# Tuning an antibody against an RHS repeat protein

The target is an RHS repeat protein from Diaphorobacter aerolatus, possibly a single domain of it: MRRSYNQYGHLTGVTDPLGRSVRMQVSPLGQLLSTQGPDGSTSSQTYEEGSGLLQSTTDAAGRTIRYGYDRLGRLTQIILADGSAEHYHYPDIASAAAEPATRLNADKPVRITDARGGDKHIAYTAAGQVASYTDCSGQSTRYEYDRWGRSTAVVNALGERVRYQYSDRDQLQAVHYADGSSEHYEYDARGR

The starting binder is an antibody Fv: VH: EVKLEESGGGLVQPGGSMKLSCVASRFPFSLIFMNWVRQSPEKGLEWVAQIMIAFFDYATHYAESVKGRFTISRDDSKSSVYLQMNNLRAEDTGIYYCTGSEGVNWGQGTLVTVSA VL: DIVMTQAAPSVPVTPGESVSISCRSSKSLLDDDGNNFLYWFLQRPGQSPQLLIYRASNRASGVPDRFSGSGSGTAFTLRISRVEAEDVGVYYCMQDEHFPFTFGAGTKLELK

Folding the sequences together gives this model.
């Protein structure tokens, strides 16, 4: 695999071991503008003026995907080539004014609605790590962390809990499973 | 800037299966090689798989530790990359990230826990 | 597989000091066109890895100029001038010249 770059360090070409080449036109800011495949077919992209956010991409068959954003630049919508859409929902930071952690996580989606209308729900810790994930069937997984951000527990929808225990040197010492069994790890310079 | 959002992680039994998803925005997904990278306390960061683009017939590459058990795939019409994980083992436990070329952007990760 | 070795598992530092973090690869990462496919990442507590340096010496967008990368072939160095409290975390080197792509074990930067 051979890779080539322009004077700004942006990727402008890739050639595979079979000699098939893909070539890119890239803006000075690194935005991909167009791509030409080995057979001469092309794809192209558009970007919002001002924000520089990707507005659309069109493949060689003329199929276009469009991206929608809110006034804060957060992705709210992907419109697929068939016209179906996925939606991304975010915290209302005006109504959460008393909660600084909500403002720090303002660009993280709290609900994702797929093209068929199925919802996934996501909650976050103050540090921005996933605290819970609820799938389209309503099954929730919860995640717990210590003050250093290390994962300390995972709890499934049935309430089964796995716990992670760490040494003073940040090494995983034990995994404690819901059935009462555990795995213990010892470390040296050689890694166990 | 590029946004990557992983989902689908959770708790699974050894020998079980799980499918991870990652949706991308703000970049021309269909023209970027996509990777899965996992992180565990005992092994650190470990590259798992890559899928190339349509111009290269969606060619795939895998870490030896997952070869034959994991399948990376993509759906360019949905700006999504997937990781199907079969015959899961305890050593597959970790946070799974999707990344593009050169690791310029990483998602937030989705935790996979394989427990008895 | 290419082994990426970061000899120091941790480096204590006082804010304002400069520090260097080393990475060695078991094979050359230099291609015929003079590119070194070596990358540096910072992972702050509770966060995803963040690209700092790409292709050995180029700062990623938004990365302060106190971070610099150097080296070629099999030996690479990340230098952090005038360390700040926000620089605390784990630094990883990575190569993408040869499959499988491989990471170093990481070097934790700790404030004294």
């Amino acid at each position: 695999m051979r890779r080539s770059y322009n004077q700004y360090g942006h990727l402008t070409g890739v050639t595979d071991p079979l000699g098939r080449s893909v070539r890119m036109q890239v803006s000075p800011l690194g935005q991909l503008l167009s791509t030409q495949g080995p057979d001469g077919s092309t794809s192209s992209q558009t970007y919002e003026e001002g924000s520089g956010l990707l507005q659309s991409t069109t493949d060689a068959a003329g199929r276009t995907i469009r991206y929608g954003y809110d006034r804060l630049g957060r992705l709210t919508q992907i419109i697929l080539a068939d016209g179906s859409a996925e939606h991304y929902h975010y915290p209302d930071i005006a109504s959460a004014a008393a909660e600084p952690a909500t403002r720090l996580n303002a660009d993280k989606p709290v609900r994702i609605t797929d093209a068929r209308g199925g919802d996934k729900h996501i909650a976050y810790t103050a540090a921005g790590q996933v605290a819970s994930y609820t799938d389209c069937s309503g099954q929730s997984t919860r995640y717990e962390y210590d003050r250093w951000g290390r994962s300390t527990a995972v709890v499934n929808a049935l309430g089964e809990r796995v716990r992670y225990q760490y040494s003073d040197r940040d090494q995983l010492q034990a995994v404690h499973y819901a059935d009462g069994s555990s795995e213990h790890y010892e470390y040296d310079a050689r890694g166990r | 800037e590029v946004k990557l959002e992983e989902s689908g992680g959770g708790l699974v039994q050894p020998g079980g299966s799980m499918k991870l998803s990652c949706v991308a925005s703000r970049f021309p997904f269909s023209l970027i090689f996509m990777n899965w990278v996992r992180q565990s306390p005992e092994k650190g960061l470990e590259w798992v798989a890559q899928i190339m683009i349509a111009f290269f017939d969606y060619a795939t590459h895998y870490a030896e530790s997952v070869k034959g058990r994991f399948t990376i795939s993509r759906d360019d019409s949905k700006s999504s990359v997937y990781l199907q994980m079969n015959n899961l083992r305890a050593e597959d436990t970790g946070i799974y990230y999707c990344t593009g070329s050169e690791g310029v952007n990483w998602g937030q990760g989705t935790l996979v826990t394989v427990s008895a | 597989d290419i082994v990426m070795t970061q000899a120091a598992p941790s480096v204590p530092v006082t804010p304002g000091e400069s520090v260097s973090i080393s990475c060695r690869s078991s094979k050359s990462l230099l291609d015929d066109d003079g590119n070194n496919f070596l990358y540096w990442f910072l992972q702050r507590p509770g966060q995803s890895p963040q690209l700092l340096i790409y292709r050995a010496s180029n700062r990623a967008s938004g990365v302060p100029d106190r971070f610099s990368g150097s080296g070629s072939g099999t030996a690479f160095t990340l230098r952090i001038s005038r360390v700040e409290a926000e620089d605390v975390g784990v630094y990883y080197c990575m190569q993408d010249e040869h499959f499988p792509f491989t990471f170093g074990a990481g070097t934790k930067l700790e404030l004294k």

The site spans a series of target strands and their connecting loops. In the starting design, the light chain sits near target R3 and Y5, heavy-chain CDR-H2 covers the area from V14 to P38, and CDR-H1 reaches toward L32 and Y69. The heavy-chain framework touches the target farther along.

All structures and binding outcomes here are computational estimates, and none has been measured. Numbering runs sequentially along each chain rather than following an antibody scheme. Each variant is compared with the baseline, the best design up to that point.

## 1. Heavy-chain F56K

F to K at heavy-chain position 56 ranks far lower. In the baseline, this CDR-H2 ring rests against target V14, D16, R20 and V22. The lysine variant has no reliable pose, so its contacts are unknown, but a flexible, charged chain is probably a poor substitute for a flat, nonpolar ring.

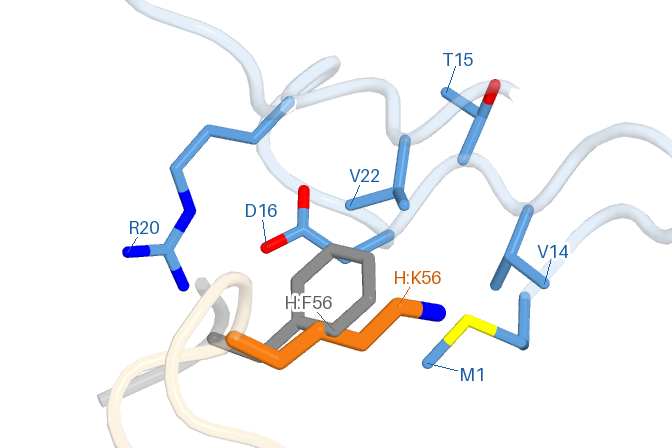
Heavy-chain F56K laid onto the baseline pose near target V14, D16, R20 and V22, with the old side chain gray, the new one orange and target residues blue. Dashes in these pictures mark polar contacts in a single prediction; the text follows the consensus of the predictions, so the two can differ.

## 2. Light-chain D96S

With D to S at light-chain position 96, predicted binding is sharply reduced. This CDR-L3 aspartate holds target R3 through a salt bridge and a backbone hydrogen bond. The variant cannot be placed with confidence, and the likely cause is that short, neutral serine cannot pair with the arginine's charge.

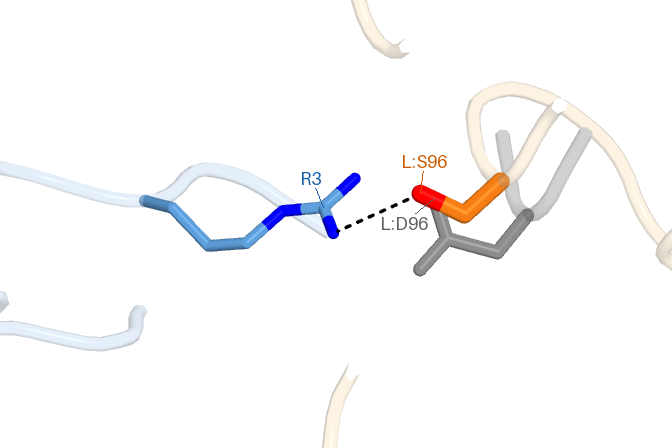
Light-chain D96S beside target R3.

## 3. Heavy-chain F56M

F to M at heavy-chain position 56 is computed to be unfavorable. Methionine is nonpolar, yet no dependable pose emerges to replace the ring's contacts with target V14, D16, R20 and V22. Hydrophobicity alone seems insufficient.

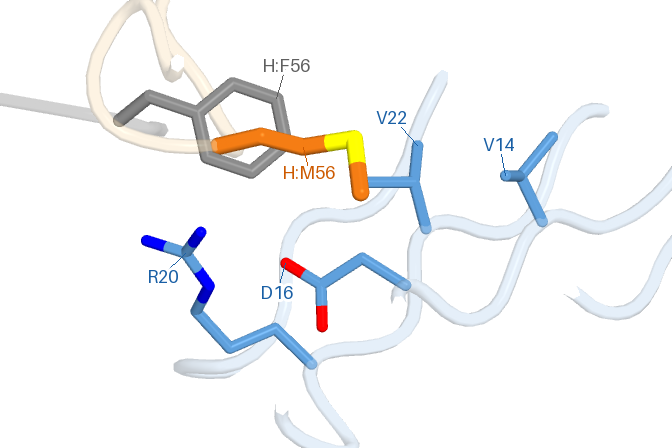
Heavy-chain F56M with target V14, D16, R20 and V22.

## 4. Heavy-chain F55W

Changing F to W at heavy-chain position 55 improves predicted binding. Tryptophan keeps this CDR-H2 position's contacts with target V22, T35, G37 and P38, extends to Q36 and T42, and hydrogen bonds to S41. Its broad ring and NH group plausibly suit a surface with many small, polar residues.

Elsewhere, heavy-chain F33 meets target M1, and the backbones of heavy-chain G9 and G10 bond to target Y143, so the benefit may not all be local. W55 joins the baseline.

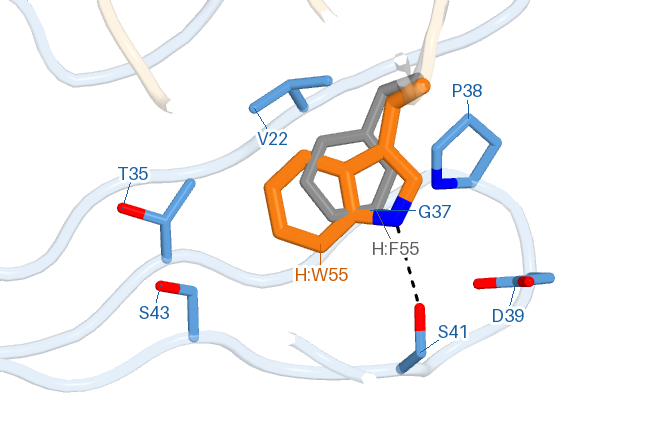
Heavy-chain F55W among target V22, T35, G37, P38 and S41.

## 5. Heavy-chain R26P

R to P at heavy-chain position 26, in CDR-H1, ranks higher. Arginine touches target L53 and hydrogen bonds to the backbone of G73, whereas proline nestles against L54, Y67 and L75. A compact, rigid ring may fit these leucine and tyrosine side chains better.

The pose also shifts, separating heavy-chain E5 from target P109 and breaking the new bonds to target Y143. P26 is carried forward.

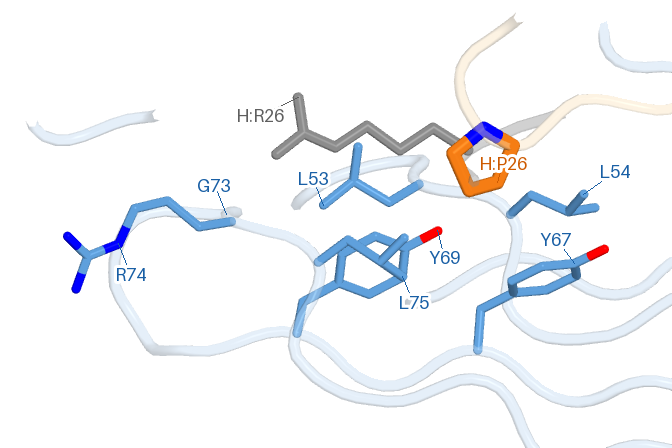
Heavy-chain R26P near target L53, L54, Y67, G73 and L75.

## 6. Light-chain F37V

F to V at light-chain position 37 is computed to be strongly unfavorable. The CDR-L1 phenylalanine lies against target R3 and Y5, while valine makes no lasting contact. Light-chain E97 also loses its salt bridge to target R3, and heavy-chain L31 leaves target L32. The ring may help hold the arginine where the acidic residues can reach it.

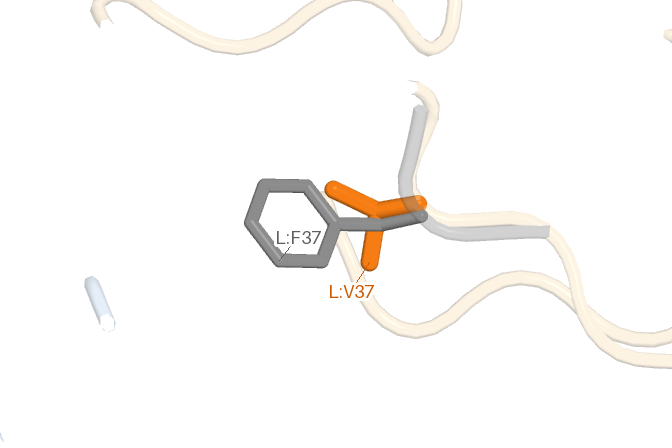
Light-chain F37V, with the baseline binder laid onto the new pose and no target residue near enough to draw.

## 7. Heavy-chain F56L

Predicted binding is reduced by F to L at heavy-chain position 56. Leucine retains target D16 but gives up V14, R20 and V22, and heavy-chain L31 loses target L32. A branched side chain apparently cannot span the patch as the ring does.

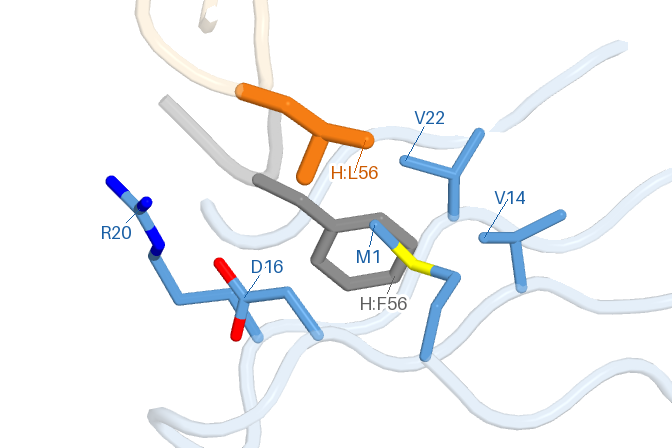
Heavy-chain F56L alongside target V14, D16, R20 and V22.

## 8. Heavy-chain F56Y

F to Y at heavy-chain position 56 ranks lower. Tyrosine preserves the packing against target V14, D16, R20 and V22 and adds hydrogen bonds to the backbones of V14 and R20. These contacts do not explain the drop, though burying a hydroxyl may cost more than its bonds return.

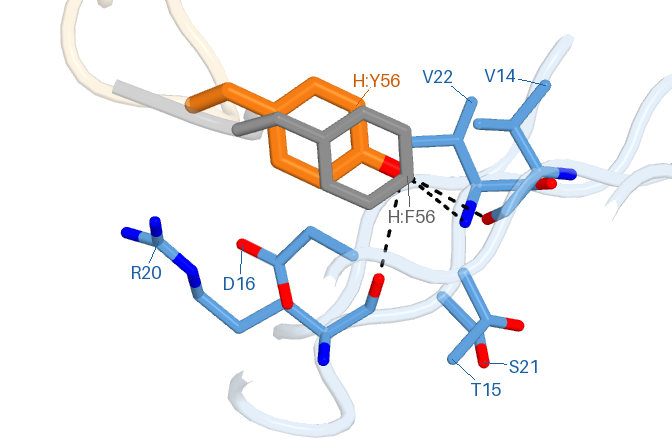
Heavy-chain F56Y with target V14, D16, R20 and V22.

## 9. Heavy-chain E102Y

E to Y at heavy-chain position 102 brings a large fall in predicted binding. The CDR-H3 glutamate only grazes target Y5, and tyrosine finds no consistent partner. So small a contact change leaves the result unexplained; the added bulk or lost charge might disturb the loop.

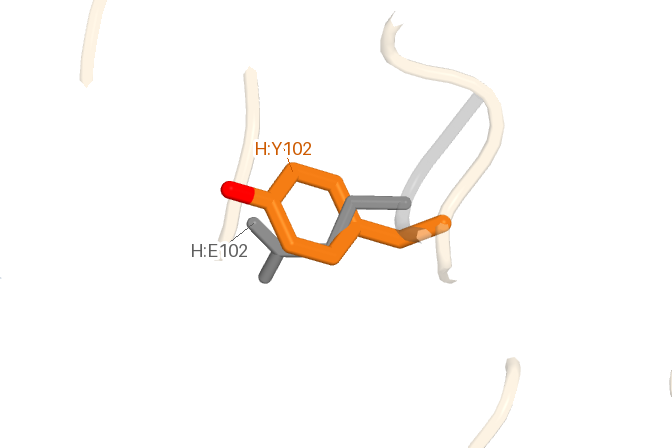
Heavy-chain E102Y, with the baseline binder laid onto the new pose and no target residue within drawing range.

## 10. Heavy-chain L31V

L to V at heavy-chain position 31 is computed to be favorable. Leucine contacts target L32 and T35, while valine keeps only T35. The smaller residue may let CDR-H1 settle differently: the backbone of heavy-chain F27 now bonds to target Y67, and heavy-chain W55 regains target T42.

There are apparent costs too. Heavy-chain P26 loses target L75, and heavy-chain K3 loses its salt bridge to target D107, which now lies near the like-charged heavy-chain E1. V31 enters the baseline.

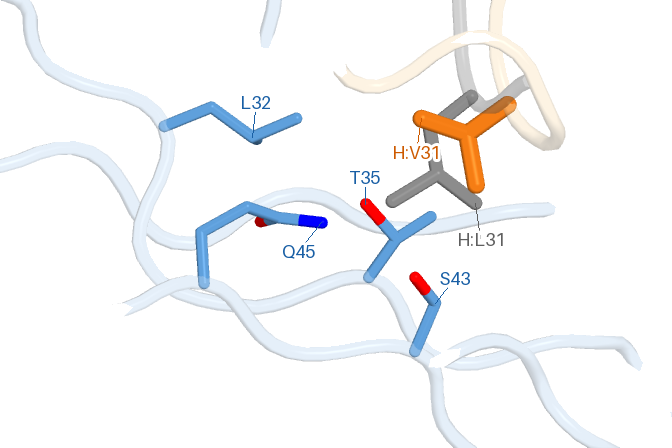
Heavy-chain L31V near target L32, T35, S43 and Q45.

## 11. Heavy-chain P26Y

With P to Y at heavy-chain position 26, the design ranks lower. Proline now sits against target L54, Y67 and Y69, and tyrosine trades them all for L75. The bond from heavy-chain F27 to target Y67 disappears as well. Like the original arginine, tyrosine may be too large for this spot or leave the loop too flexible.

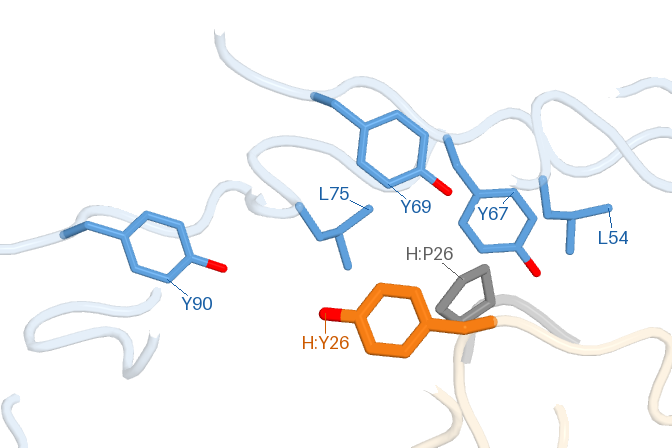
Heavy-chain P26Y among target L54, Y67, Y69 and L75.

## 12. Heavy-chain W55F

Reverting W to F at heavy-chain position 55 leaves predicted binding essentially unchanged. Phenylalanine loses target Q36 and the hydrogen bond to S41, but covers much the same surface and touches S41 and S43. Heavy-chain S30 gains target D59, while framework contacts with target Y177 fade.

Tryptophan's earlier advantage may therefore depend on context, since positions 26 and 31 have since changed. The baseline keeps W55.

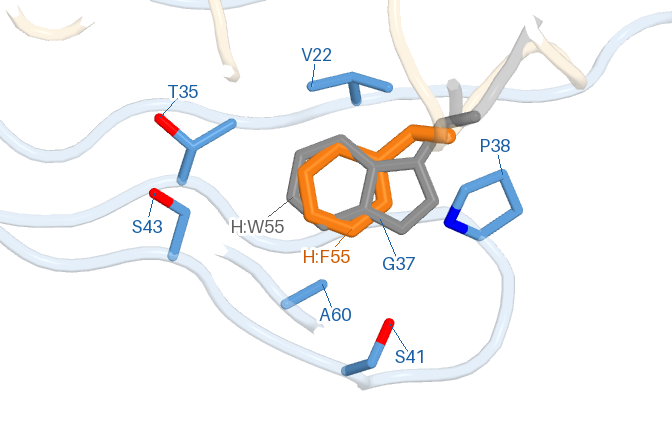
Heavy-chain W55F with target V22, T35, G37, P38, S41 and S43.

## 13. Heavy-chain F56P

F to P at heavy-chain position 56 is computed to be highly unfavorable. Proline has no stable hold on the target patch around V14 and V22, and it may also distort CDR-H2. Heavy-chain P26 loses target L54 and Y69. Gains between heavy-chain F33 and target V14, and heavy-chain K3 and target D107, evidently do not compensate.

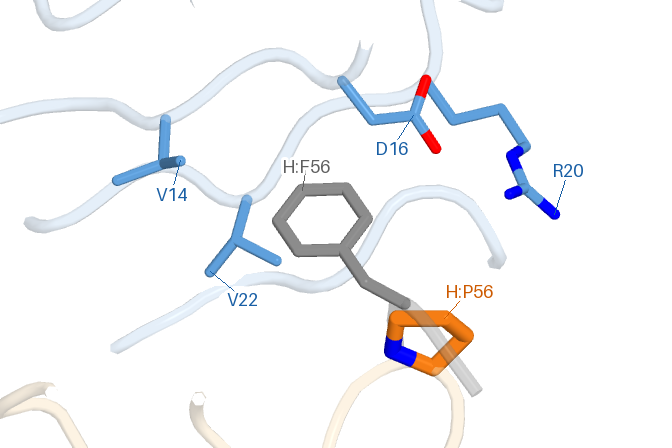
Heavy-chain F56P by target V14, D16, R20 and V22.

## 14. Light-chain Y54M

Y to M at light-chain position 54 ranks about level with the baseline and is not adopted. This framework tyrosine only brushes target G9, and methionine makes no regular contact. Heavy-chain E42 also loses target R192, suggesting that both contacts are peripheral.

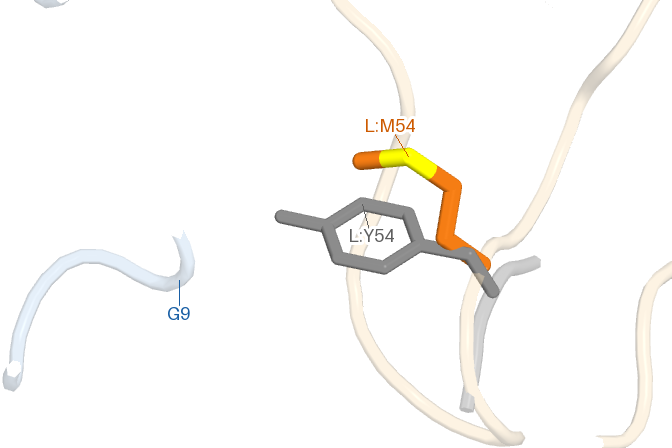
Light-chain Y54M near target G9.

## 15. Heavy-chain F27S

Predicted binding holds roughly steady with F to S at heavy-chain position 27. The backbone hydrogen bond to target Y67 gives way to faint contact with L54 and Y67, while heavy-chain P26 swaps target Y69 for L75. Neither this CDR-H1 ring nor its backbone bond appears essential. F27 stays.

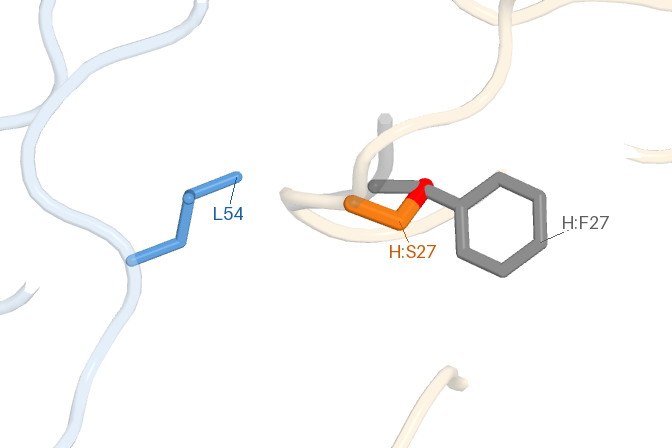
Heavy-chain F27S beside target L54.

## 16. Heavy-chain D57Q

D to Q at heavy-chain position 57 is computed to be about neutral, so the baseline stands. The CDR-H2 aspartate forms a salt bridge with target R20, which glutamine hardly reaches. Either that bridge contributes little, or new contacts offset it: heavy-chain S25 meets target Y67, and heavy-chain F56 meets target M1.

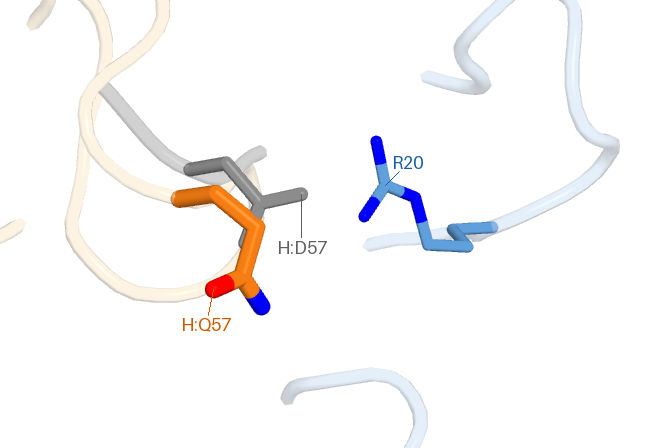
Heavy-chain D57Q next to target R20.

## 17. Heavy-chain F56V

F to V at heavy-chain position 56 ranks much lower. Valine reaches only target D16, abandoning V14, R20 and V22. Heavy-chain F33 loses target M1, and heavy-chain F27 loses its bond to target Y67. Shorter than leucine, valine presumably leaves even more of the patch uncovered.

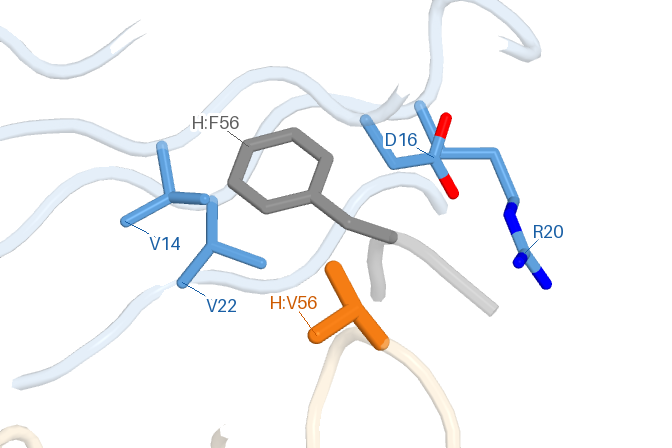
Heavy-chain F56V with target V14, D16, R20 and V22.

## What this target wants

The best design is variant 10, which combines F to W at position 55, R to P at position 26 and L to V at position 31, all in the heavy chain. It ranks far above the start, with a confidently predicted interface.

Its sequence is: VH: EVKLEESGGGLVQPGGSMKLSCVASPFPFSVIFMNWVRQSPEKGLEWVAQIMIAWFDYATHYAESVKGRFTISRDDSKSSVYLQMNNLRAEDTGIYYCTGSEGVNWGQGTLVTVSA VL: DIVMTQAAPSVPVTPGESVSISCRSSKSLLDDDGNNFLYWFLQRPGQSPQLLIYRASNRASGVPDRFSGSGSGTAFTLRISRVEAEDVGVYYCMQDEHFPFTFGAGTKLELK

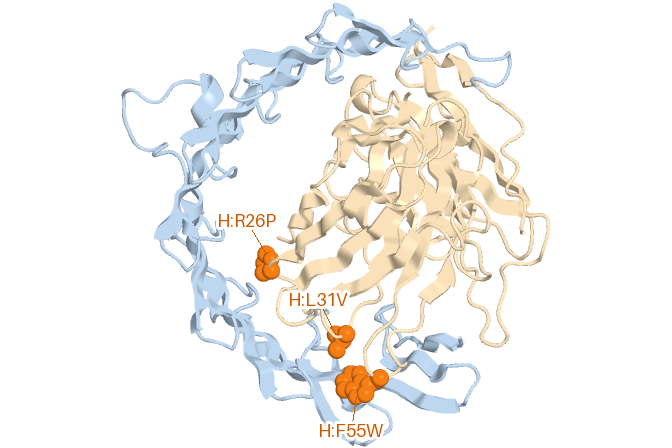
The whole final complex, with the target pale blue, the binder pale orange and side chains that differ from the start as orange spheres.

The predictions favor phenylalanine at heavy-chain position 56, across target V14, D16, R20 and V22. Every replacement tried ranks lower, including tyrosine. Next door, position 55 does well with an aromatic ring over target T35, G37 and P38, with W and F comparable in the later baseline.

On the light chain, the predictions favor aromatic F37 against target R3 and Y5, and acidic D96 paired with R3, alongside E97. In heavy-chain CDR-H1 they favor compact side chains: proline at 26 against target L54, Y67 and Y69, and valine at 31 against target T35.

Heavy-chain positions 27 and 57 and light-chain position 54 each tolerate the substitution tried. The changes to avoid, by these predictions, are replacing heavy-chain F56, shrinking light-chain F37, removing the charge of light-chain D96, and putting tyrosine at heavy-chain position 26 or 102.